Q: The target is nitrogen regulatory protein P-II: MKEIKAFIHRNRVADVVHALRAAGFNNISVVDVKGMLKALDSREEQYSIEIGEKVIAEAKLELVCAADQVDLAVEVIRKNARTGRRHAGSIYVTGIDAAFPIDG

The starting binder is a nanobody, numbered sequentially along its chain: QVQLVESGGGLVQPGGSLRLSCAASGFNLDDDLLTWVRQAPGKGPEWIAVILGKLIQNRTDSTKGRFTISRDNAKNTLYLQMTSLKPEDTALYYCAKYSVGPGGRDYRGPGTQVTVSS

A: Every structure and binding effect here is computed, not measured.

Q: The binder's Gln57, in CDR2, hydrogen-bonds to the target's Asp68 backbone and rests against its Leu72. What's the binding verdict on serine in place of Gln57?

A: Indifferent: no real change is predicted, so glutamine stays. Serine only grazes target Gln69 and Leu72, suggesting the hydrogen bond is dispensable.

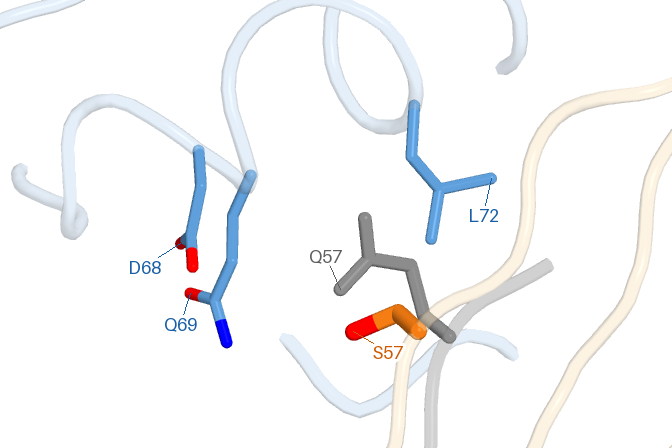
Serine (orange) in place of Gln57 (gray), with target Asp68, Gln69 and Leu72 (blue). In every panel, a dashed line is a polar contact in that particular model; the text counts only contacts that most of the models share.

Q: In CDR3, Pro102 lies against target Arg12. What's alanine in place of Pro102 likely to do to binding?

A: Likely nothing, by the prediction, so proline stays. Alanine brushes target Arg12 and Asp15; the proline ring apparently adds little.

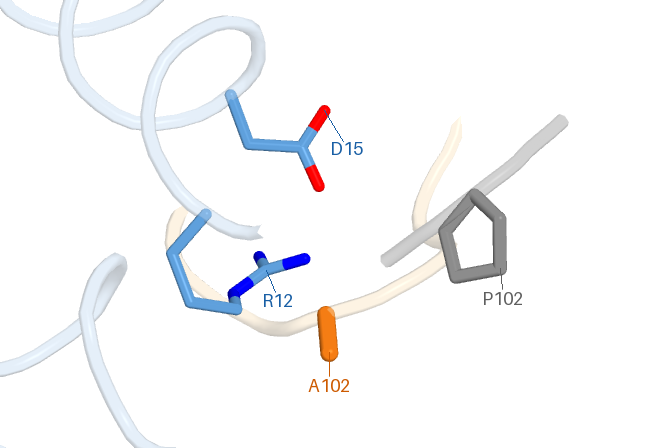
Alanine in place of Pro102, old binder overlaid on the new pose, with target Arg12 and Asp15.

Q: How would binding shift with tryptophan in place of Leu52, leucine of Ser99, histidine of Gly101 and leucine of Asp106? Leu52 covers target Leu72, Glu75, Val76 and Lys79, Asp106 hydrogen-bonds to target His18, and the others make glancing contacts.

A: It is predicted to weaken, so the starting design stands. No reliable bound structure emerges. Tryptophan may crowd the target helix, but no mutation is isolated.

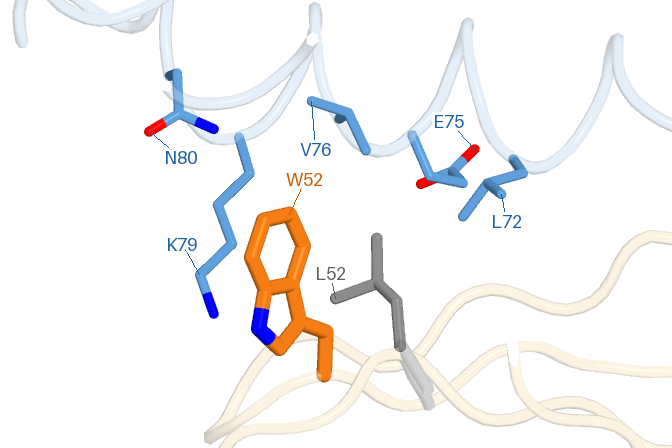
Tryptophan in place of Leu52, with target Leu72, Glu75, Val76 and Lys79.

Q: Leu33 contacts target Ala23, and Tyr98 target His18 and Ala22. Would tyrosine in place of Leu33, glycine of Leu52, arginine of Gln57 and tryptophan of Tyr98 be a gain or a loss?

A: A predicted loss, so none is kept. The binder's placement is uncertain, though glycine plausibly sacrifices leucine's hydrophobic contacts.

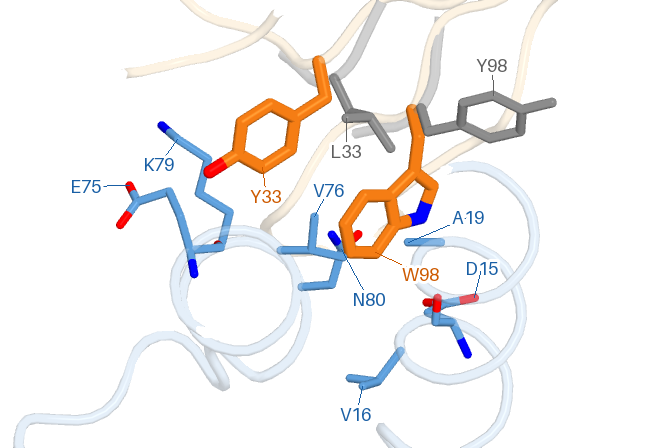
Tyrosine in place of Leu33 and tryptophan of Tyr98, overlaid on the earlier pose, with target Ala19, Val76 and Lys79.

Q: Leu55 meets target Asp71 and Glu75, while Arg59 hydrogen-bonds to the target backbone at Ala23 and Gly24. Would you expect isoleucine in place of Leu52, histidine of Leu55, proline of Arg59 and threonine of Asp106 to help?

A: No, they are expected to hinder engagement and are dropped. The contacts are unresolved, but proline cannot donate arginine's hydrogen bonds, which may matter.

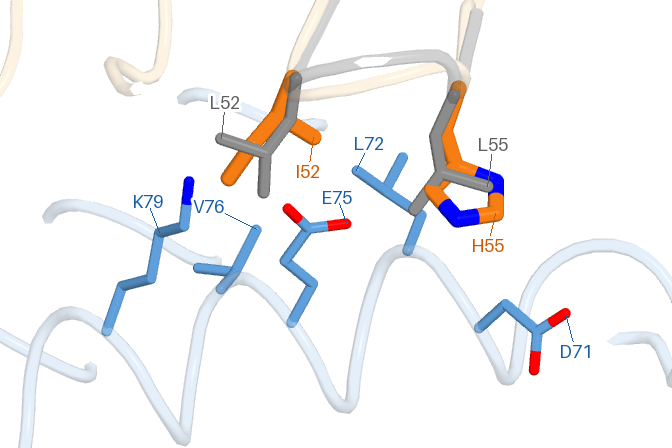
Isoleucine in place of Leu52 and histidine of Leu55, with target Asp71, Leu72 and Glu75.

Q: Which direction does affinity move with isoleucine in place of Asn28, glycine of Gln57, threonine of Val100 and tyrosine of Pro102? Asn28 has no lasting target contact, and Val100 leans on target Lys79.

A: Upward, as computed, making this the best design so far. Ile28 has no steady partner, Gly57 skims target Leu72, Thr100 target Lys79 and Asn80, and Tyr102 target Arg12. Binder Trp47 loses its packing against target Ala22. These contacts don't explain the gain.

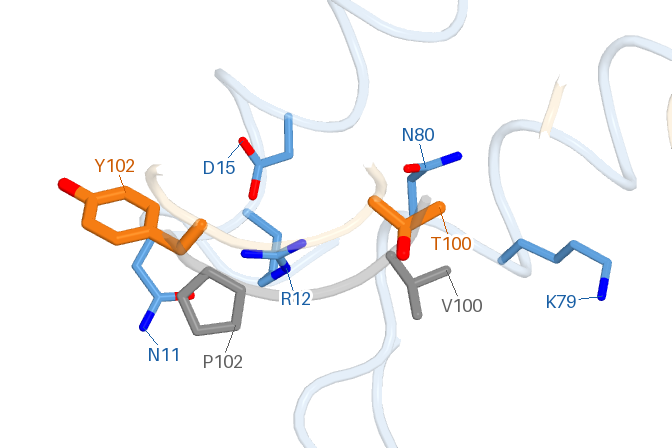
Tyrosine in place of Pro102 and threonine of Val100, with target Arg12, Lys79 and Asn80.

Q: Building on that, what's the verdict on methionine in place of Asp31, histidine of Arg59, serine of Thr100 and lysine of Gly103? Arg59 now rests on target Ala23 and Gly24, Asp31 and Thr100 graze target Lys79, and Gly103 has no steady partner.

A: Unfavorable: weaker predicted binding, so nothing carries forward. His59 keeps the packing and hydrogen-bonds to the target's Ala23 backbone, Ser100 settles against target Lys79, and the other two gain nothing. The contacts leave the loss unexplained.

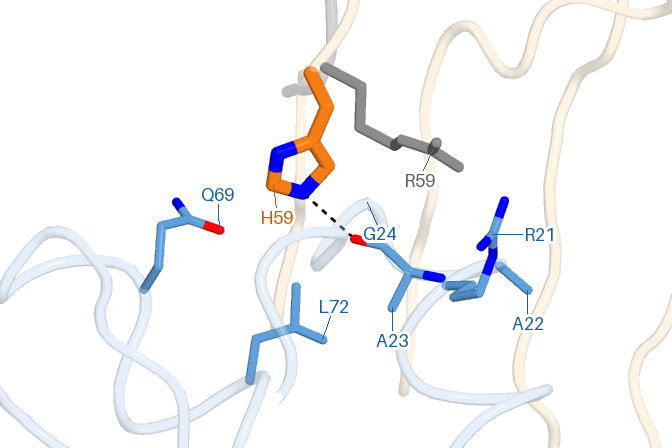
Histidine in place of Arg59, with target Ala23, Gly24 and Gln69.

Q: What are threonine in place of Leu33, arginine of Gly101, threonine of Gly103 and serine of Asp106 likely to do? Leu33 covers target Ala22 and Ala23, Asp106 bonds to target His18, and neither glycine holds a contact.

A: Likely diminish binding greatly, by the prediction, so they are discarded. No dependable complex emerges; smaller, more polar threonine may cover the alanines poorly.

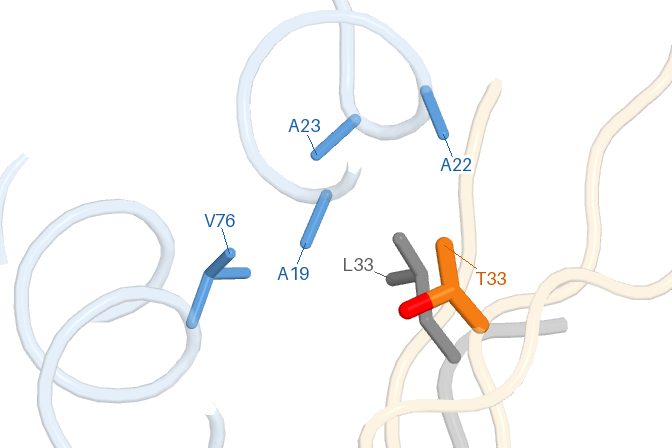
Threonine in place of Leu33, with target Ala19, Ala22, Ala23 and Val76.

Q: How would binding shift with tryptophan in place of Leu55, glutamate of Arg59, leucine of Tyr98 and alanine of Thr100? Leu55 now spans target Asp71, Leu72 and Glu75, and Tyr98 meets target Ala22.

A: It is predicted to weaken sharply, and the candidate is dropped. Without a trustworthy structure, excess bulk at 55 and charge reversal at 59 are only suspects.

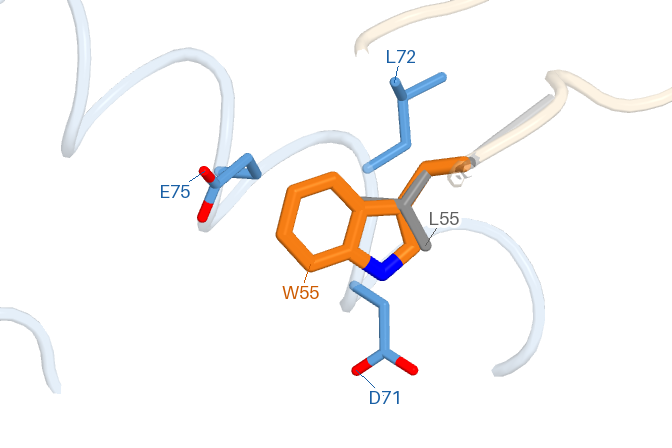
Tryptophan in place of Leu55, overlaid on the earlier pose, with target Asp71, Leu72 and Glu75.

Q: Against those same three target residues, would tyrosine in place of Leu55, alone, be a gain or a loss?

A: A predicted loss, so leucine stays. Tyrosine reaches the same partners, suggesting that an aromatic ring fits this helix surface less well than a compact aliphatic side chain.

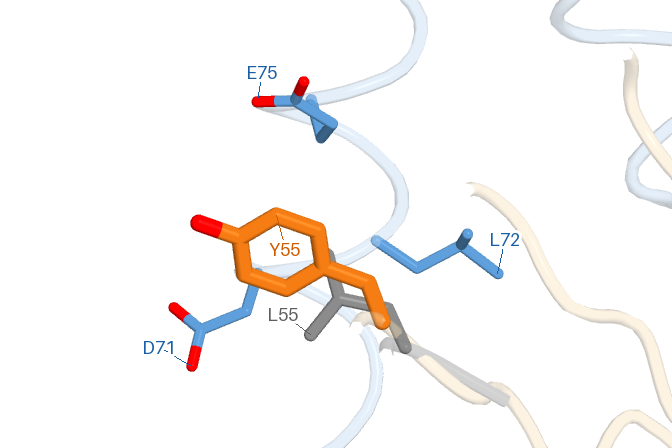
Tyrosine in place of Leu55, with target Asp71, Leu72 and Glu75.

Q: Would you expect glutamate in place of Ile56, arginine of both Thr100 and Gly101, and serine of Tyr102 to help? Ile56 brushes target Leu72, Thr100 target Lys79 and Asn80, and Tyr102 target Arg12.

A: No, predicted engagement suffers, so none is kept. The binding geometry is unclear, but target Arg12 and Lys79 might repel the added arginines.

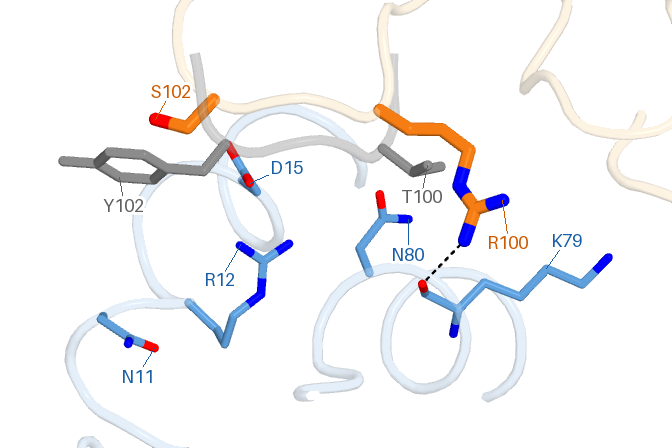
Serine in place of Tyr102 and arginine of Thr100, with target Arg12, Lys79 and Asn80.

Q: Which way does affinity move with isoleucine in place of Leu29, serine of Lys54, valine of Thr100 and proline of Tyr102? Leu29 and Lys54 lack steady target contacts.

A: Nowhere; predicted affinity stays about level, and the best design so far stands. Ile29 and Ser54 remain unengaged, Val100 rests on target Asn80, and Pro102 grazes target Arg12. Those last two restore starting residues, hinting that neither Thr100 nor Tyr102 is essential.

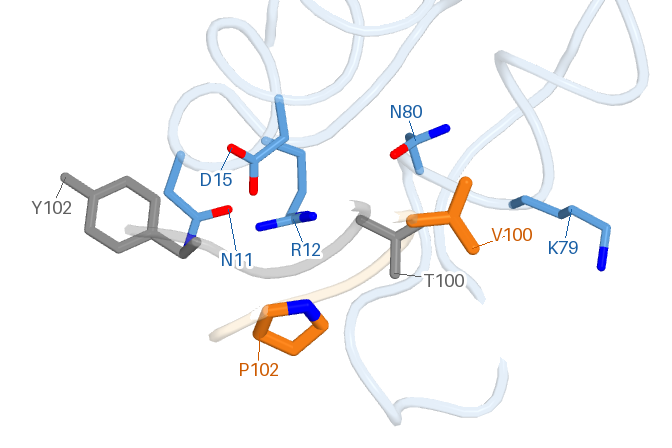
Valine in place of Thr100 and proline of Tyr102, with target Arg12, Lys79 and Asn80.

Q: What's the verdict on tyrosine in place of Leu33, glutamate of Leu52, lysine of Leu55 and histidine of Gly101? The leucines cover target Ala22, Ala23 and the helix face from Asp71 to Lys79.

A: Unfavorable: far weaker predicted binding, so the candidate is set aside. It cannot be placed reliably. Losing these leucines together probably dismantles the interface's hydrophobic center.

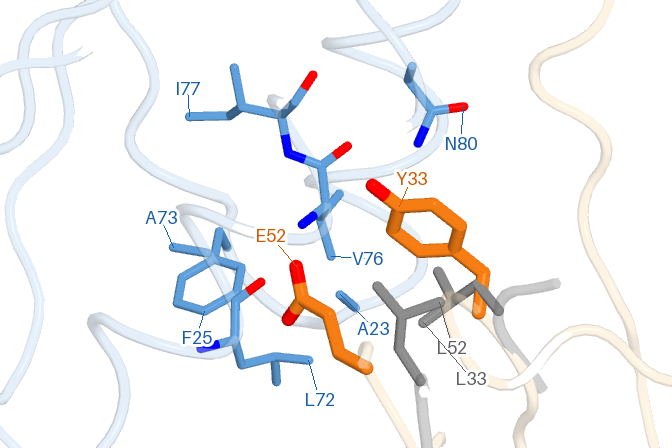
Glutamate in place of Leu52 and tyrosine of Leu33, overlaid on the earlier pose, with target Ala23, Leu72 and Val76.

Q: How would binding shift with isoleucine in place of Leu55, serine of Gly57, histidine of Tyr98 and aspartate of Ser99? Leu55 lies on that helix, Gly57 skims target Leu72, Tyr98 meets target Ala22, and Ser99 brushes target Asn80.

A: It is predicted to strengthen, and this becomes the best design so far. Ile55 keeps leucine's partners, Ser57 hydrogen-bonds to target Gln69 and presses on Leu72, His98 spreads across target His18, Ala19 and Ala22, and Asp99 holds no contact.

Elsewhere, binder Trp47 gains target Ala23 and Gly24, and the binder's Asn58 backbone bonds to target Gln69, while binder Val50 and Arg59 lose some packing. A closer fit to both helices may help, but no single mutation can take the credit.

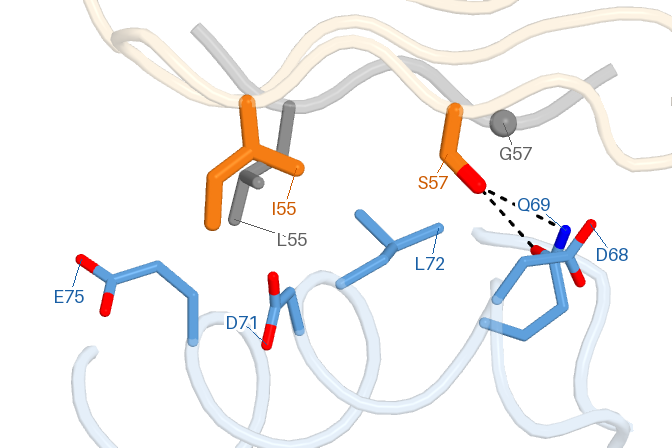
Isoleucine in place of Leu55 and serine of Gly57, with target Gln69, Asp71, Leu72 and Glu75.

Q: Asp106 lies against target His18 and hydrogen-bonds to it. Would threonine in place of Asp106 be a gain or a loss?

A: A predicted gain, giving a new best design so far. Threonine merely grazes target Ala22, so its contacts don't explain this; perhaps shedding the charge lets CDR3 settle better. The same mutation appears in an earlier losing candidate, so a group's outcome need not apply to each member.

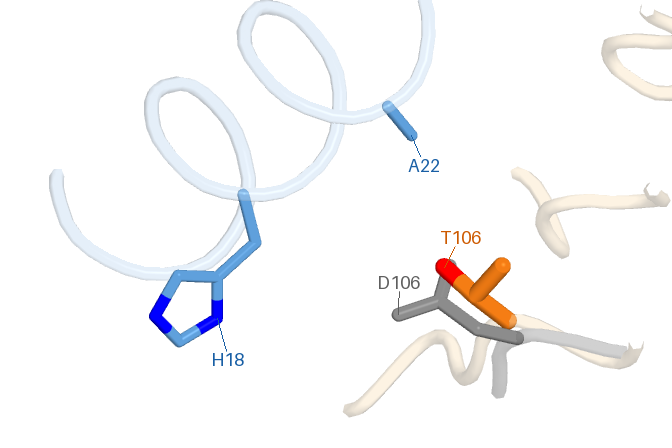
Threonine in place of Asp106, with target His18 and Ala22.

Q: Would you expect threonine in place of Leu52, glutamine of Ser57, asparagine of Arg59 and isoleucine of Asp99 to help? Leu52 and Ser57 share target Leu72, and Asp99 brushes target Asn80. Arg59 now bonds to target Ala23, Gly24 and Gln69 and lies against its Phe25.

A: No, they are expected to hinder engagement severely and are dropped. Thr52 meets target Glu75 and bonds to Lys79 but loses Leu72 and Val76. Asn59 makes only faint contacts, Gln57 bonds to the target's Asp68 backbone, and Ile99 is unengaged. Contacts around target Lys79 rearrange, and CDR3 loses backbone bonds to target Asp15 and Asn80. The losses at 52 and 59 plausibly outweigh the new bonds.

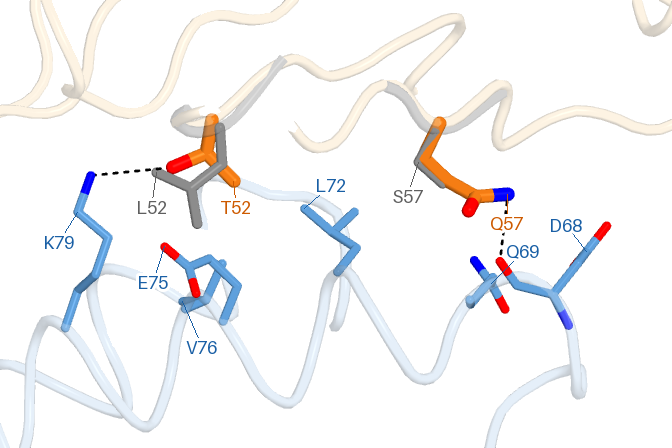
Threonine in place of Leu52 and glutamine of Ser57, with target Asp68, Leu72, Glu75 and Lys79.

Q: Leu52 covers target Leu72, Glu75, Val76 and Lys79. Which direction does affinity move with aspartate in place of Leu52?

A: Steeply downward in the prediction, so leucine stays. No convincing bound arrangement emerges. A carboxylate probably suits neither the target's nonpolar Leu72 and Val76 nor its acidic Glu75.

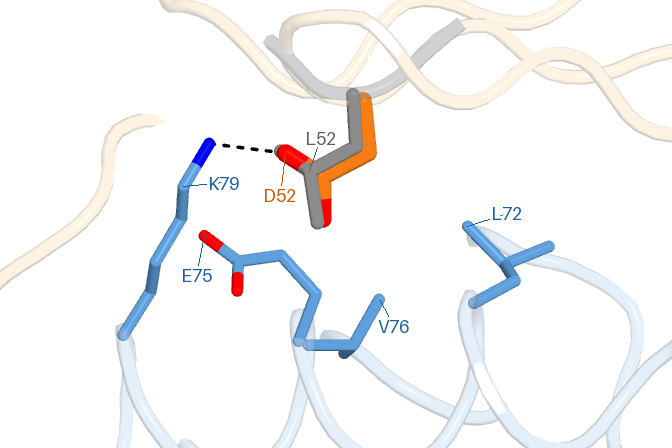
Aspartate in place of Leu52, with target Leu72, Glu75, Val76 and Lys79.

Q: Thr35 lightly contacts target Ala22. What's the verdict on serine in place of Thr35?

A: Indifferent: no real predicted change, so threonine stays. Serine keeps that light contact, and binder Trp47 gains packing against target Ala22. Threonine's methyl group seems unimportant.

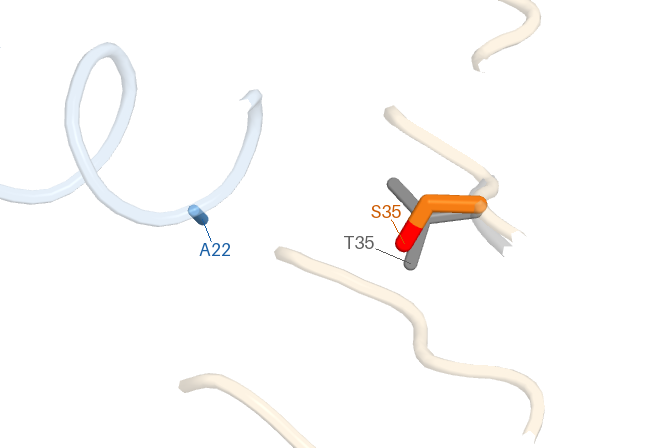
Serine in place of Thr35, with target Ala22.

Q: Which design is best overall?

A: The candidate that adds Thr106 alone, which also carries Ile28, Ile55, Ser57, His98, Asp99, Thr100 and Tyr102. It is predicted to bind far better than the start, with moderate confidence in the modelled interface.

Its sequence is: QVQLVESGGGLVQPGGSLRLSCAASGFILDDDLLTWVRQAPGKGPEWIAVILGKIISNRTDSTKGRFTISRDNAKNTLYLQMTSLKPEDTALYYCAKHDTGYGGRTYRGPGTQVTVSS

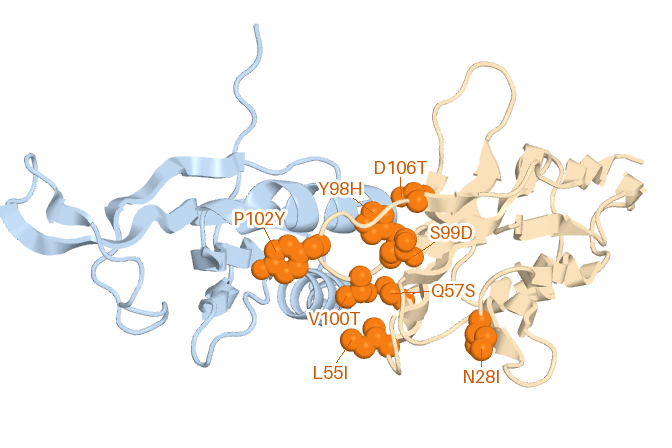
The final complex, target pale blue and binder pale orange, with side chains that differ from the start as orange spheres.

Q: What does this target want from a binder?

A: The predictions favor compact hydrophobic side chains against its helices: Leu52 on target Leu72, Glu75, Val76 and Lys79, isoleucine or leucine at 55 beside it, Val50 on target Leu72, and Leu33 on target Ala22 and Ala23. The evidence is clearest at 52 and 55, where single mutations lower predicted binding.

Around that center, they favor hydrogen-bond donors, Trp47 and Arg59, facing the target backbone from Ala22 to Gly24, plus a salt bridge from binder Lys64 to target Asp68. Small Ser57 and the ring of His98 are supported only as part of a group, whereas neutral threonine at 106 beats aspartate by itself. Binder residues 100 to 103 reach target Arg12, Asp15, Lys79, Asn80 and Arg82, partly through backbone bonds, and position 102 seems tolerant.

The predictions argue against aspartate at 52 and tyrosine at 55. More tentatively, they disfavor other polar or bulky residues at those two positions, replacing Leu33 or Arg59, and adding positive charge at the tip of CDR3.